Interviewer: What is the target, and where does the binder sit?

Designer: It is 2-keto-4-pentenoate hydratase from Pseudoalteromonas. A 63-residue minibinder lies against its N-terminal helix, part of another helix and nearby loops. All the structures and binding effects here, however plausible, are computed rather than measured.

Interviewer: The target sequence is: MNNSIQLKLIATHLLAQREENPARSNFPKELVLDSTDDAIEVQKLMIYLNDQTVYGWKCMLPLDDGSIILAPLLHAPIKQAENCPLYTTNNKALIEPEIAFILQSDLPSNKTYTNEDVDTAFASAHLALELIQKRFDEDTPSTHIEKLADGLSNQGVYLGPQIDKAKAYKASTVNINVKQTELELNLAGVHPAELAQLPLYWAVNYLSAKGINLKAGQVFITGSYCGVVELNTDQLTTFSYEDLGSVSTTFLSK

The starting binder is: MTNDEVIEKLKKILEENPDKLKHFGKGYKEFIIKVFRKLLDDGIITSEEAIEMLKLYIKIKSK

Folding the sequences together gives this model.
Amino acid sequence: MNNSIQLKLIATHLLAQREENPARSNFPKELVLDSTDDAIEVQKLMIYLNDQTVYGWKCMLPLDDGSIILAPLLHAPIKQAENCPLYTTNNKALIEPEIAFILQSDLPSNKTYTNEDVDTAFASAHLALELIQKRFDEDTPSTHIEKLADGLSNQGVYLGPQIDKAKAYKASTVNINVKQTELELNLAGVHPAELAQLPLYWAVNYLSAKGINLKAGQVFITGSYCGVVELNTDQLTTFSYEDLGSVSTTFLSK
Amino acid sequence: MTNDEVIEKLKKILEENPDKLKHFGKGYKEFIIKVFRKLLDDGIITSEEAIEMLKLYIKIKSK
């Protein structure tokens, strides 16, 4: 049984843990979190504790078993910066290459939105790099519900250049070249939802039904084409999405 | 008890448990106080709940 104090303590703990890079620890066994609704309530509490600020959402379609893939972006997107500071995992930058959609107008909660409403509201598409931080001990498994409350390993987003939205809507696959000084990867990317906009339609209505207002300027990232890519820090890194564009930055360890 | 008095009590509890808190990162104490101040000022938790939450959290982290 979860109570008001327990969810608040969970939200406080998870938010504080984001700033302790070397400290990966299991979810406290004394705290119970075993429902999706409670995990979403923890996310709401974390937004509240983050000066009531959310910069957007990471989202995918629900998994085949019904598991929800949705979390708030609690850190301002990094834009056009030469350097991208982040917490590393095993001395590597963990990066997910994605597409972001930017909300142009507010979408009040407790409404149902059509695909056309959503298409109109998300006026632009960008290349985006999700910044991943593993916060739980990998030797002792955390549940999906615990990871969901924590924000699914997100520590931020590097927002790349604007791209053609019509091309983004058609990019079910995309070849992505990743280049560093002594590393070059050629990745055959596949969007996990088949089409990059499909998670928007689901997430907007899910969040609306949960009483969450969406505000103009918020960034939505809809899934990695290539899972997590492990990269070196302190080297200029370029992601080239074939026929869409490229984004470059240097990852720096915090 | 006023919210300021509750915050000072929370600070005292943190200061009186240095060995139990040695695993906390830099600035963690300040972050926790900031969070509890917000929850108290906005009426989300009572003074009794704030003290209970901190004591429970210290107990959990000291394991």
């Amino acid at each position: 049984m979860n109570n008001s104090i327990q969810l608040k303590l969970i939200a406080t703990h998870l938010l504080a843990q984001r700033e302790e890079n070397p400290a990966r620890s299991n979810f406290p066994k004394e705290l119970v979190l075993d429902s999706t609704d409670d995990a979403i309530e923890v996310q709401k509490l974390m937004i509240y504790l983050n000066d009531q600020t959310v910069y957007g959402w990471k989202c995918m379609l629900p998994l085949d078993d019904g598991s929800i893939i949705l979390a708030p972006l609690l850190h301002a997107p990094i834009k056009q910066a030469e350097n991208c500071p982040l917490y590393t995992t095993n001395n590597k930058a963990l990066i997910e290459p994605e597409i972001a959609f930017i909300l142009q107008s507010d979408l009040p909660s407790n409404k149902t939105y059509t695909n056309e409403d959503v298409d109109t509201a998300f006026a632009s598409a960008h290349l985006a790099l999700e910044l991943i931080q593993k916060r739980f001990d990998e030797d002792t498994p955390s549940t999906h519900i615990e990871k969901l409350a924590d924000g699914l390993s997100n520590q931020g987003v590097y927002l790349g250049p604007q791209i053609d939205k019509a091309k983004a809507y058609k990019a079910s696959t995309v070849n992505i070249n990743v280049k560093q000084t002594e590393l070059e990867l050629n990745l055959a990317g596949v969007h996990p939802a088949e089409l990059a906009q499909l998670p928007l339609y689901w997430a907007v209505n899910y969040l609306s039904a949960k009483g969450i207002n969406l505000k103009a300027g918020q960034v939505f990232i809809t899934g990695s084409y290539c899972g997590v890519v492990e990269l070196n820090t302190d080297q200029l890194t370029t992601f080239s999405y074939e026929d869409l564009g490229s984004v470059s930055t240097t990852f720096l360890s915090k | 008890m006023t919210n300021d008095e509750v915050i000072e009590k929370l600070k005292k509890i943190l200061e009186e448990n240095p060995d139990k808190l040695k695993h906390f990162g830099k600035g963690y104490k300040e972050f926790i106080i900031k969070v509890f101040r917000k929850l108290l000022d906005d009426g989300i938790i009572t003074s009794e709940e704030a003290i209970e939450m901190l004591k429970l959290y210290i107990k959990i982290k000291s394991k």

In L39F, the binder's Leu39, in its second helix, starts against target Leu49. How does predicted affinity change?

Designer: It rises. Phe39 keeps that contact and adds the target's Lys8 and Tyr48, so the larger hydrophobic side chain probably bridges the two target helices better. This becomes the working design.

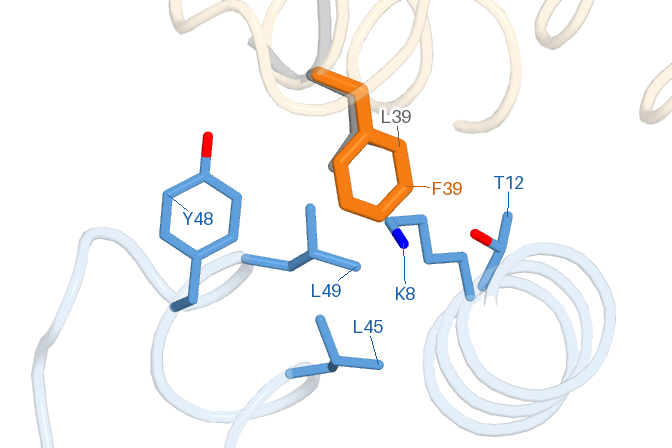
L39F beside target Lys8, Tyr48 and Leu49, with the old side chain gray, the new one orange and target residues blue. Each close-up shows one of several predicted models, with close polar atoms joined by dashes; some don't hold up in repeat predictions, and the text doesn't count them.

Interviewer: Take K38R with F39S. Both old residues rest on target Tyr48 and Leu49, and Phe39 also on Lys8. Tighter or looser than the working design?

Designer: Far looser, by prediction. Arg38 forms a salt bridge with target Asp51, but Ser39 only grazes Tyr48 and Leu49. The new charge pair apparently cannot repay the lost packing.

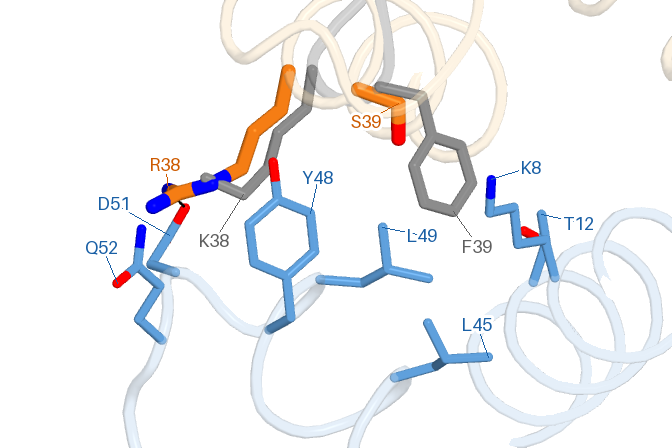
K38R and F39S with target Lys8, Tyr48, Leu49 and Asp51.

Interviewer: F39K replaces the same ring, and L56I changes a third-helix leucine touching target Met1 and Leu9. Does that hurt?

Designer: Yes, predicted binding suffers badly. No reliable pose emerges, so there are no contacts to read. Putting a charge on a greasy patch is a plausible cause, though L56I may contribute.

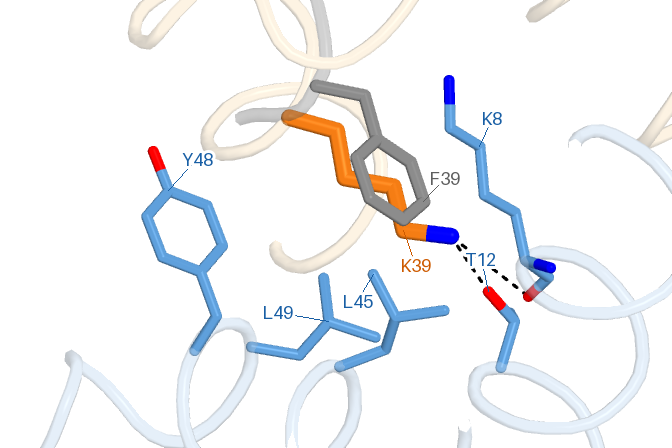
F39K with target Lys8, Tyr48 and Leu49.

Interviewer: G25H and G27I replace binder glycines just before and within the second helix, neither in steady contact with the target. Which way does binding move?

Designer: It is predicted to stay put. His25 brushes target Glu20 and Ile27 brushes Glu19, probably burying too little to matter. The glycines stay.

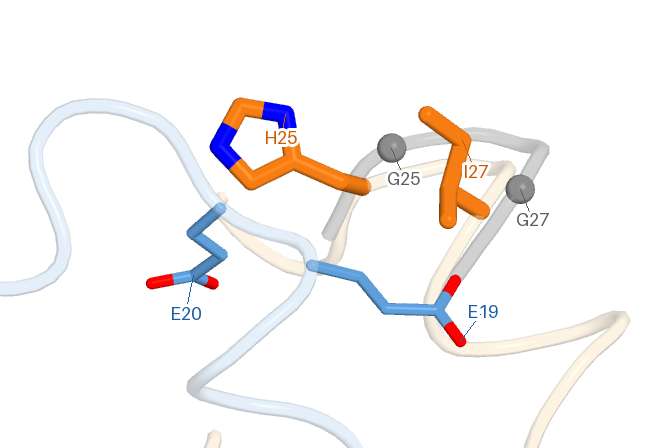
G25H and G27I near target Glu19 and Glu20.

Interviewer: F39M changes the ring lying on target Lys8, Tyr48 and Leu49. Does it bind less well?

Designer: No, about as well in the model. Met39 loses Tyr48 but still spans Lys8 and Leu49, suggesting that hydrophobic reach matters more than aromaticity. The working design keeps Phe39.

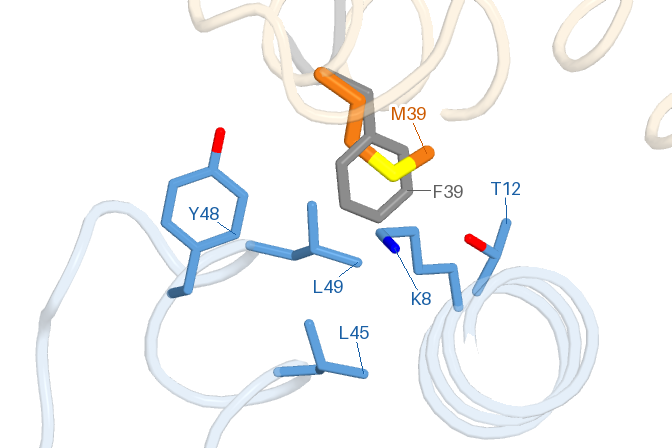
F39M with target Lys8, Tyr48 and Leu49.

Interviewer: Consider F31Q with K38A. In the second helix, Phe31 covers target Leu15, Ala16 and Glu19, while Lys38 lies on Tyr48 and Leu49. What would you anticipate?

Designer: A steep predicted decline. Gln31 keeps all three partners, but Ala38 hardly reaches its two. Binder Lys63 also loses a salt bridge to target Glu30. Removing lysine's long carbon chain may be the main cost, though the edits are not separated.

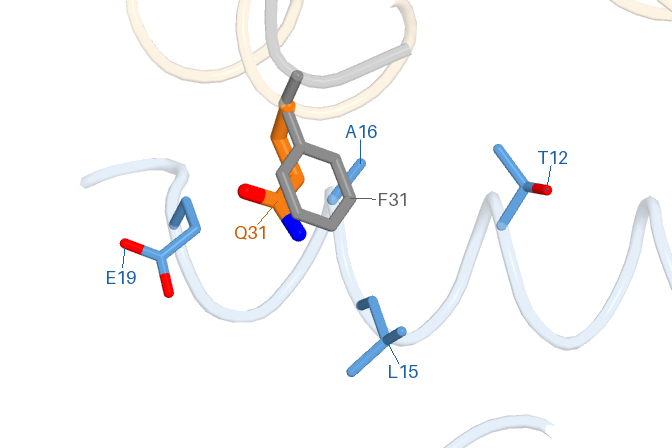
F31Q with target Leu15, Ala16 and Glu19.

Interviewer: L21V alters a binder loop residue with no steady target contact, and F31E replaces that ring on target Leu15, Ala16 and Glu19. What happens to predicted affinity?

Designer: It rises, and both edits are carried forward. Val21 still makes no steady contact, and Glu31 keeps the ring's partners despite sharing Glu19's negative charge. New hydrogen bonds link binder Tyr28 to target His13 and the binder's Gly25 backbone to target Glu20. These may help, but the edited residues' own contacts don't explain the gain.

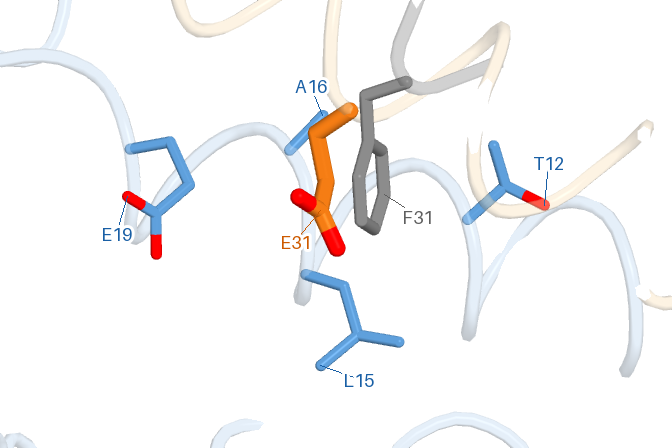
F31E with target Leu15, Ala16 and Glu19.

Interviewer: M53Q and K61S are in the third helix. Met53 sits on target Lys8 and Leu9, and Lys61 hydrogen-bonds to target Ser25 and the Asn26 backbone. Tighter or looser?

Designer: Much looser, the prediction says. Gln53 touches target Ile5 instead, and Ser61 only skims Pro28. A polar amide probably suits the Leu9 surface poorly, although the lost hydrogen bonds could also count.

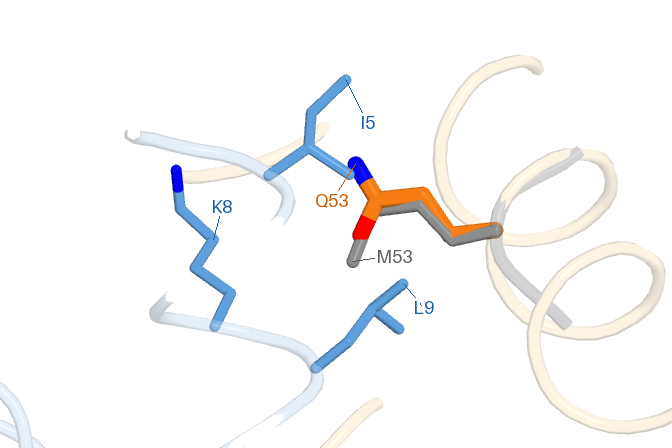
M53Q with target Ile5, Lys8 and Leu9.

Interviewer: In D42K with K63R, second-helix Asp42 starts out touching and hydrogen-bonding to target Tyr48, while terminal Lys63 just grazes target Glu30. Is binding harmed?

Designer: Yes, severely in the model. Arg63 makes a salt bridge to Glu30, but Lys42 touches Tyr48 without the hydrogen bond, and binder Lys38 slips off that ring. The tyrosine's hydroxyl likely favors an acceptor, which lysine cannot supply.

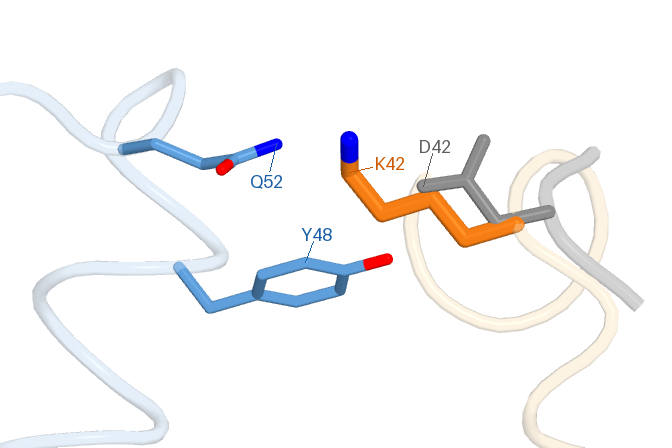
D42K with target Tyr48 and Gln52.

Interviewer: Y28R changes a second-helix tyrosine that hydrogen-bonds to target His13 and contacts Ala16, Gln17, Glu20 and Ser25. In which direction does binding go?

Designer: Downward, as predicted. Arg28 keeps Ala16 and forms a salt bridge with Glu20, but the pose shifts and binder Glu31 leaves target Leu15 and Glu19. The charge pair may come at the expense of the surrounding fit.

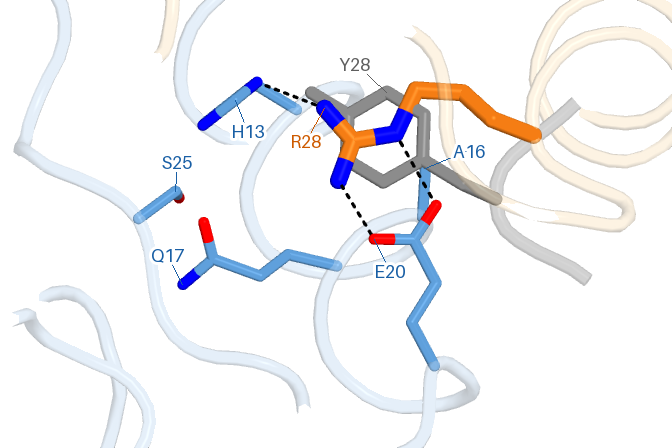
Y28R with target His13, Ala16, Gln17 and Glu20.

Interviewer: Now I32E with Y57I. Second-helix Ile32 touches target Thr12. Third-helix Tyr57 lies on target Leu9 and His13, hydrogen-bonding to the histidine. Does this bind less well?

Designer: Yes, it is expected to bind far less well. Glu32 has no steady partner, and Ile57 keeps only Leu9. Both edits give up contacts with the target's first helix, so either could be responsible.

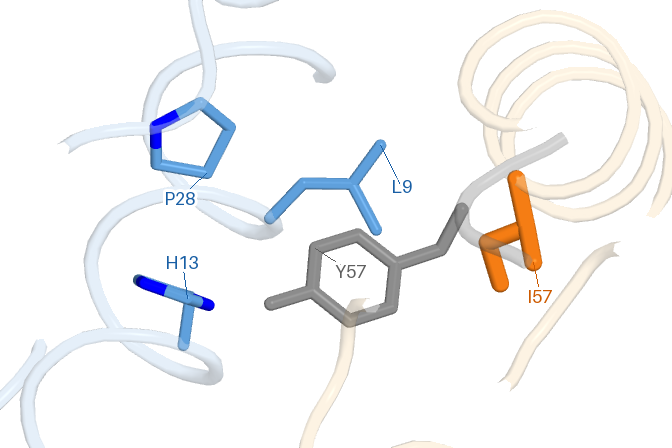
Y57I with target Leu9, His13 and Pro28.

Interviewer: D42E lengthens the acid that touches and hydrogen-bonds to target Tyr48. What do you expect?

Designer: A decline in predicted binding. Glu42 keeps both interactions, so the contacts don't explain it. Perhaps the longer, more flexible chain costs more to hold in place.

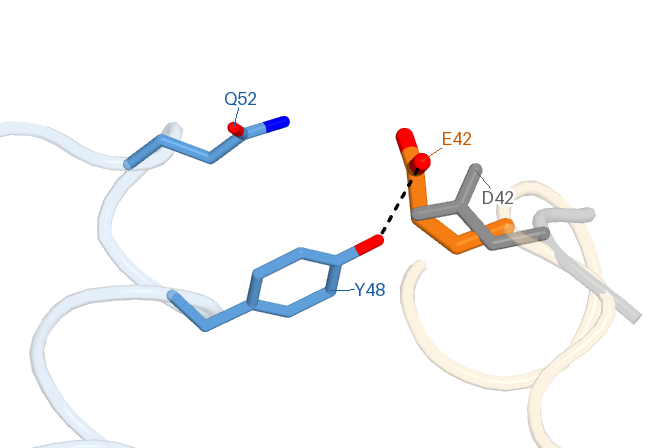
D42E with target Tyr48 and Gln52.

Interviewer: I32V trims the residue on target Thr12, and Y57W enlarges the one on Leu9 and His13. How does predicted affinity respond?

Designer: It falls. Val32 still touches Thr12, while Trp57 keeps Leu9 but loses His13 and its hydrogen bond. Tyrosine's shape and hydroxyl may fit better, though the smaller valine could matter too.

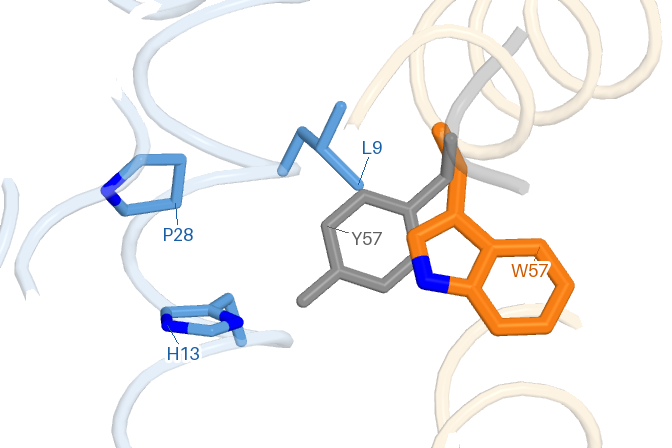
Y57W with target Leu9, His13 and Pro28.

Interviewer: In V35L with I44L, second-helix Val35 starts on target Thr12 and Leu49, and Ile44, in the following loop, on target Lys8. Tighter or looser?

Designer: Looser, as modelled. Leu35 adds target Leu15, but binder Glu31 loses it, and Leu44 trades Lys8 for Tyr48. The new shapes seem to rearrange the packing without improving it.

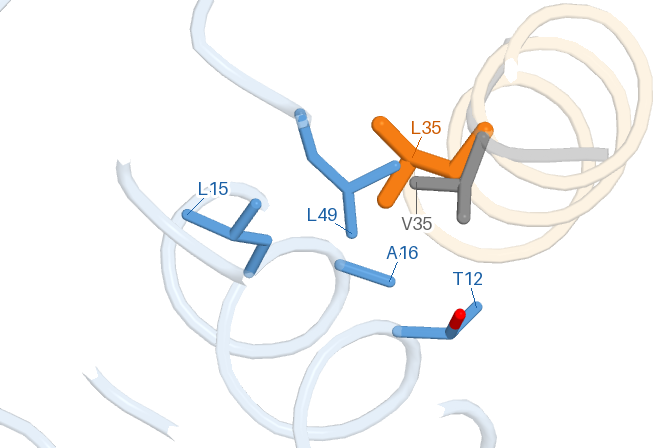
V35L with target Thr12, Leu15 and Leu49.

Interviewer: Y28Q comes with K61V. Tyr28 contacts target His13, Ala16, Gln17, Glu20 and Ser25, and Lys61 hydrogen-bonds to target Ser25 and Asn26. Does this hurt?

Designer: No, it is predicted to help, and both edits join the working design. Gln28 rests on Ala16 and Glu20 and hydrogen-bonds to Gln17, while Val61 only brushes His13 and Pro28. Binder Ile32 gains target Ala16, and binder Leu56 gains Leu9. Smaller side chains may let the helices settle closer, but neither edit can take sole credit.

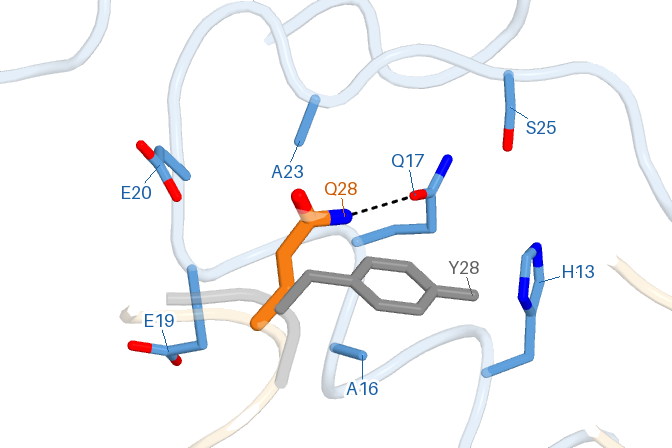
Y28Q with target His13, Ala16, Gln17 and Glu20.

Interviewer: F39L and V61K restore two starting residues. Phe39 spans target Lys8, Tyr48 and Leu49, and Val61 lightly touches His13 and Pro28. Which way does binding move?

Designer: Downward in the prediction. Leu39 reaches only Leu49, Lys61 rests on His13, and binder Tyr57 loses target Leu9. That fits leucine's shorter reach in the starting design, though the lysine may contribute.

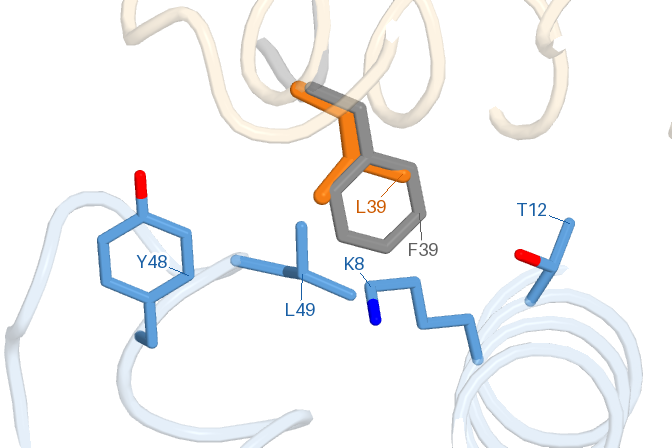
F39L with target Lys8, Tyr48 and Leu49.

Interviewer: Take Y57K with K63H. Tyr57 covers target Leu9 and hydrogen-bonds to His13, and Lys63 now pairs with target Glu30. Does this bind less well?

Designer: Yes, far less well by prediction. Lys57 keeps Leu9 and the hydrogen bond, but no longer packs against His13, and His63 has no steady contact. A hydrogen bond alone may not replace the ring, and the lost salt bridge could add to the cost.

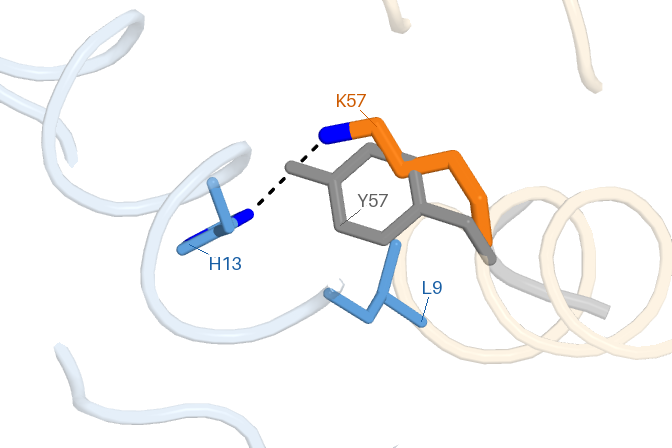
Y57K with target Leu9 and His13.

Interviewer: And K38L with Y57K, replacing the lysine on target Tyr48 and Leu49 and the tyrosine on Leu9 and His13? What would you anticipate?

Designer: A large predicted decline. Leu38 keeps only Tyr48, and Lys57 only Leu9. As in the other Y57K design, binder Gln28 loses its bond to target Gln17, and binder Glu31 leaves Leu15 and Ala16. That repetition suggests Tyr57 helps seat the wider interface.

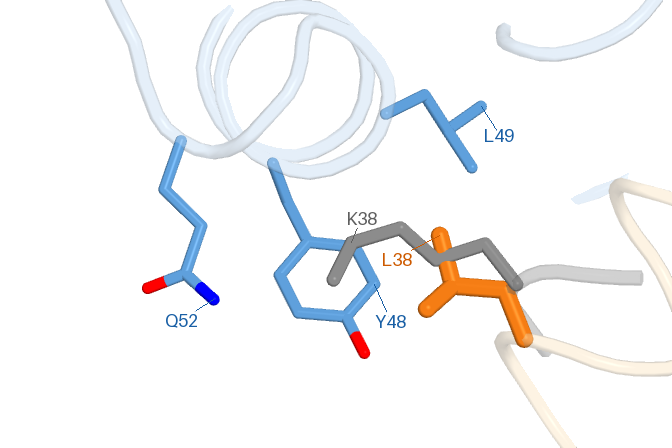
K38L with target Tyr48, Leu49 and Gln52.

Interviewer: Which design is best overall?

Designer: The one carrying L21V, Y28Q, F31E, L39F and K61V. It is predicted to bind far better than the start, with a confidently modelled interface.

Its sequence is: MTNDEVIEKLKKILEENPDKVKHFGKGQKEEIIKVFRKFLDDGIITSEEAIEMLKLYIKIVSK

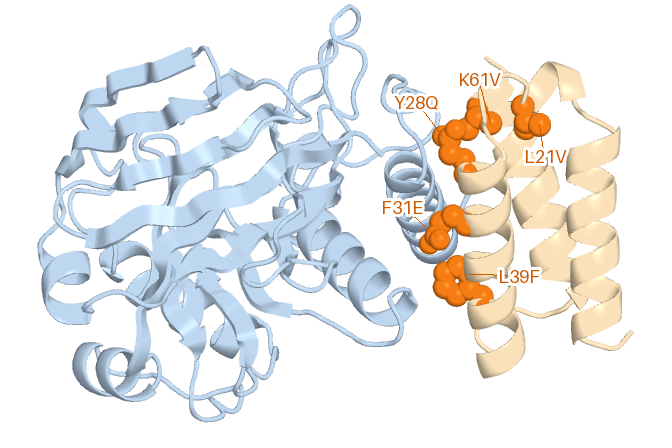
The final complex, with the target pale blue, the binder pale orange and side chains that differ from the start as orange spheres.

Interviewer: So what does this target want from a binder?

Designer: The predictions favor a far-reaching hydrophobic side chain at binder position 39, phenylalanine or methionine, spanning target Lys8 and Leu49. Beside it, they favor aspartate at 42, accepting a hydrogen bond from target Tyr48, and lysine at 38, lying along Tyr48 and Leu49.

Along the target's first helix, they favor keeping the binder's hydrophobic Ile32, Val35, Ile44, Met53 and Leu56, with Tyr57 covering target Leu9 and His13. That evidence is less direct, since it comes from paired edits. Toward target Gln17 and Glu19, polar side chains fit, as the binder's Gln28 and Glu31 show.

They disfavor small or charged residues at 39, a longer acid or a positive charge at 42, arginine at 28, and replacing Tyr57. They also argue against trading packing for a peripheral salt bridge: each design whose new arginine makes one loses contacts elsewhere and has weaker predicted binding.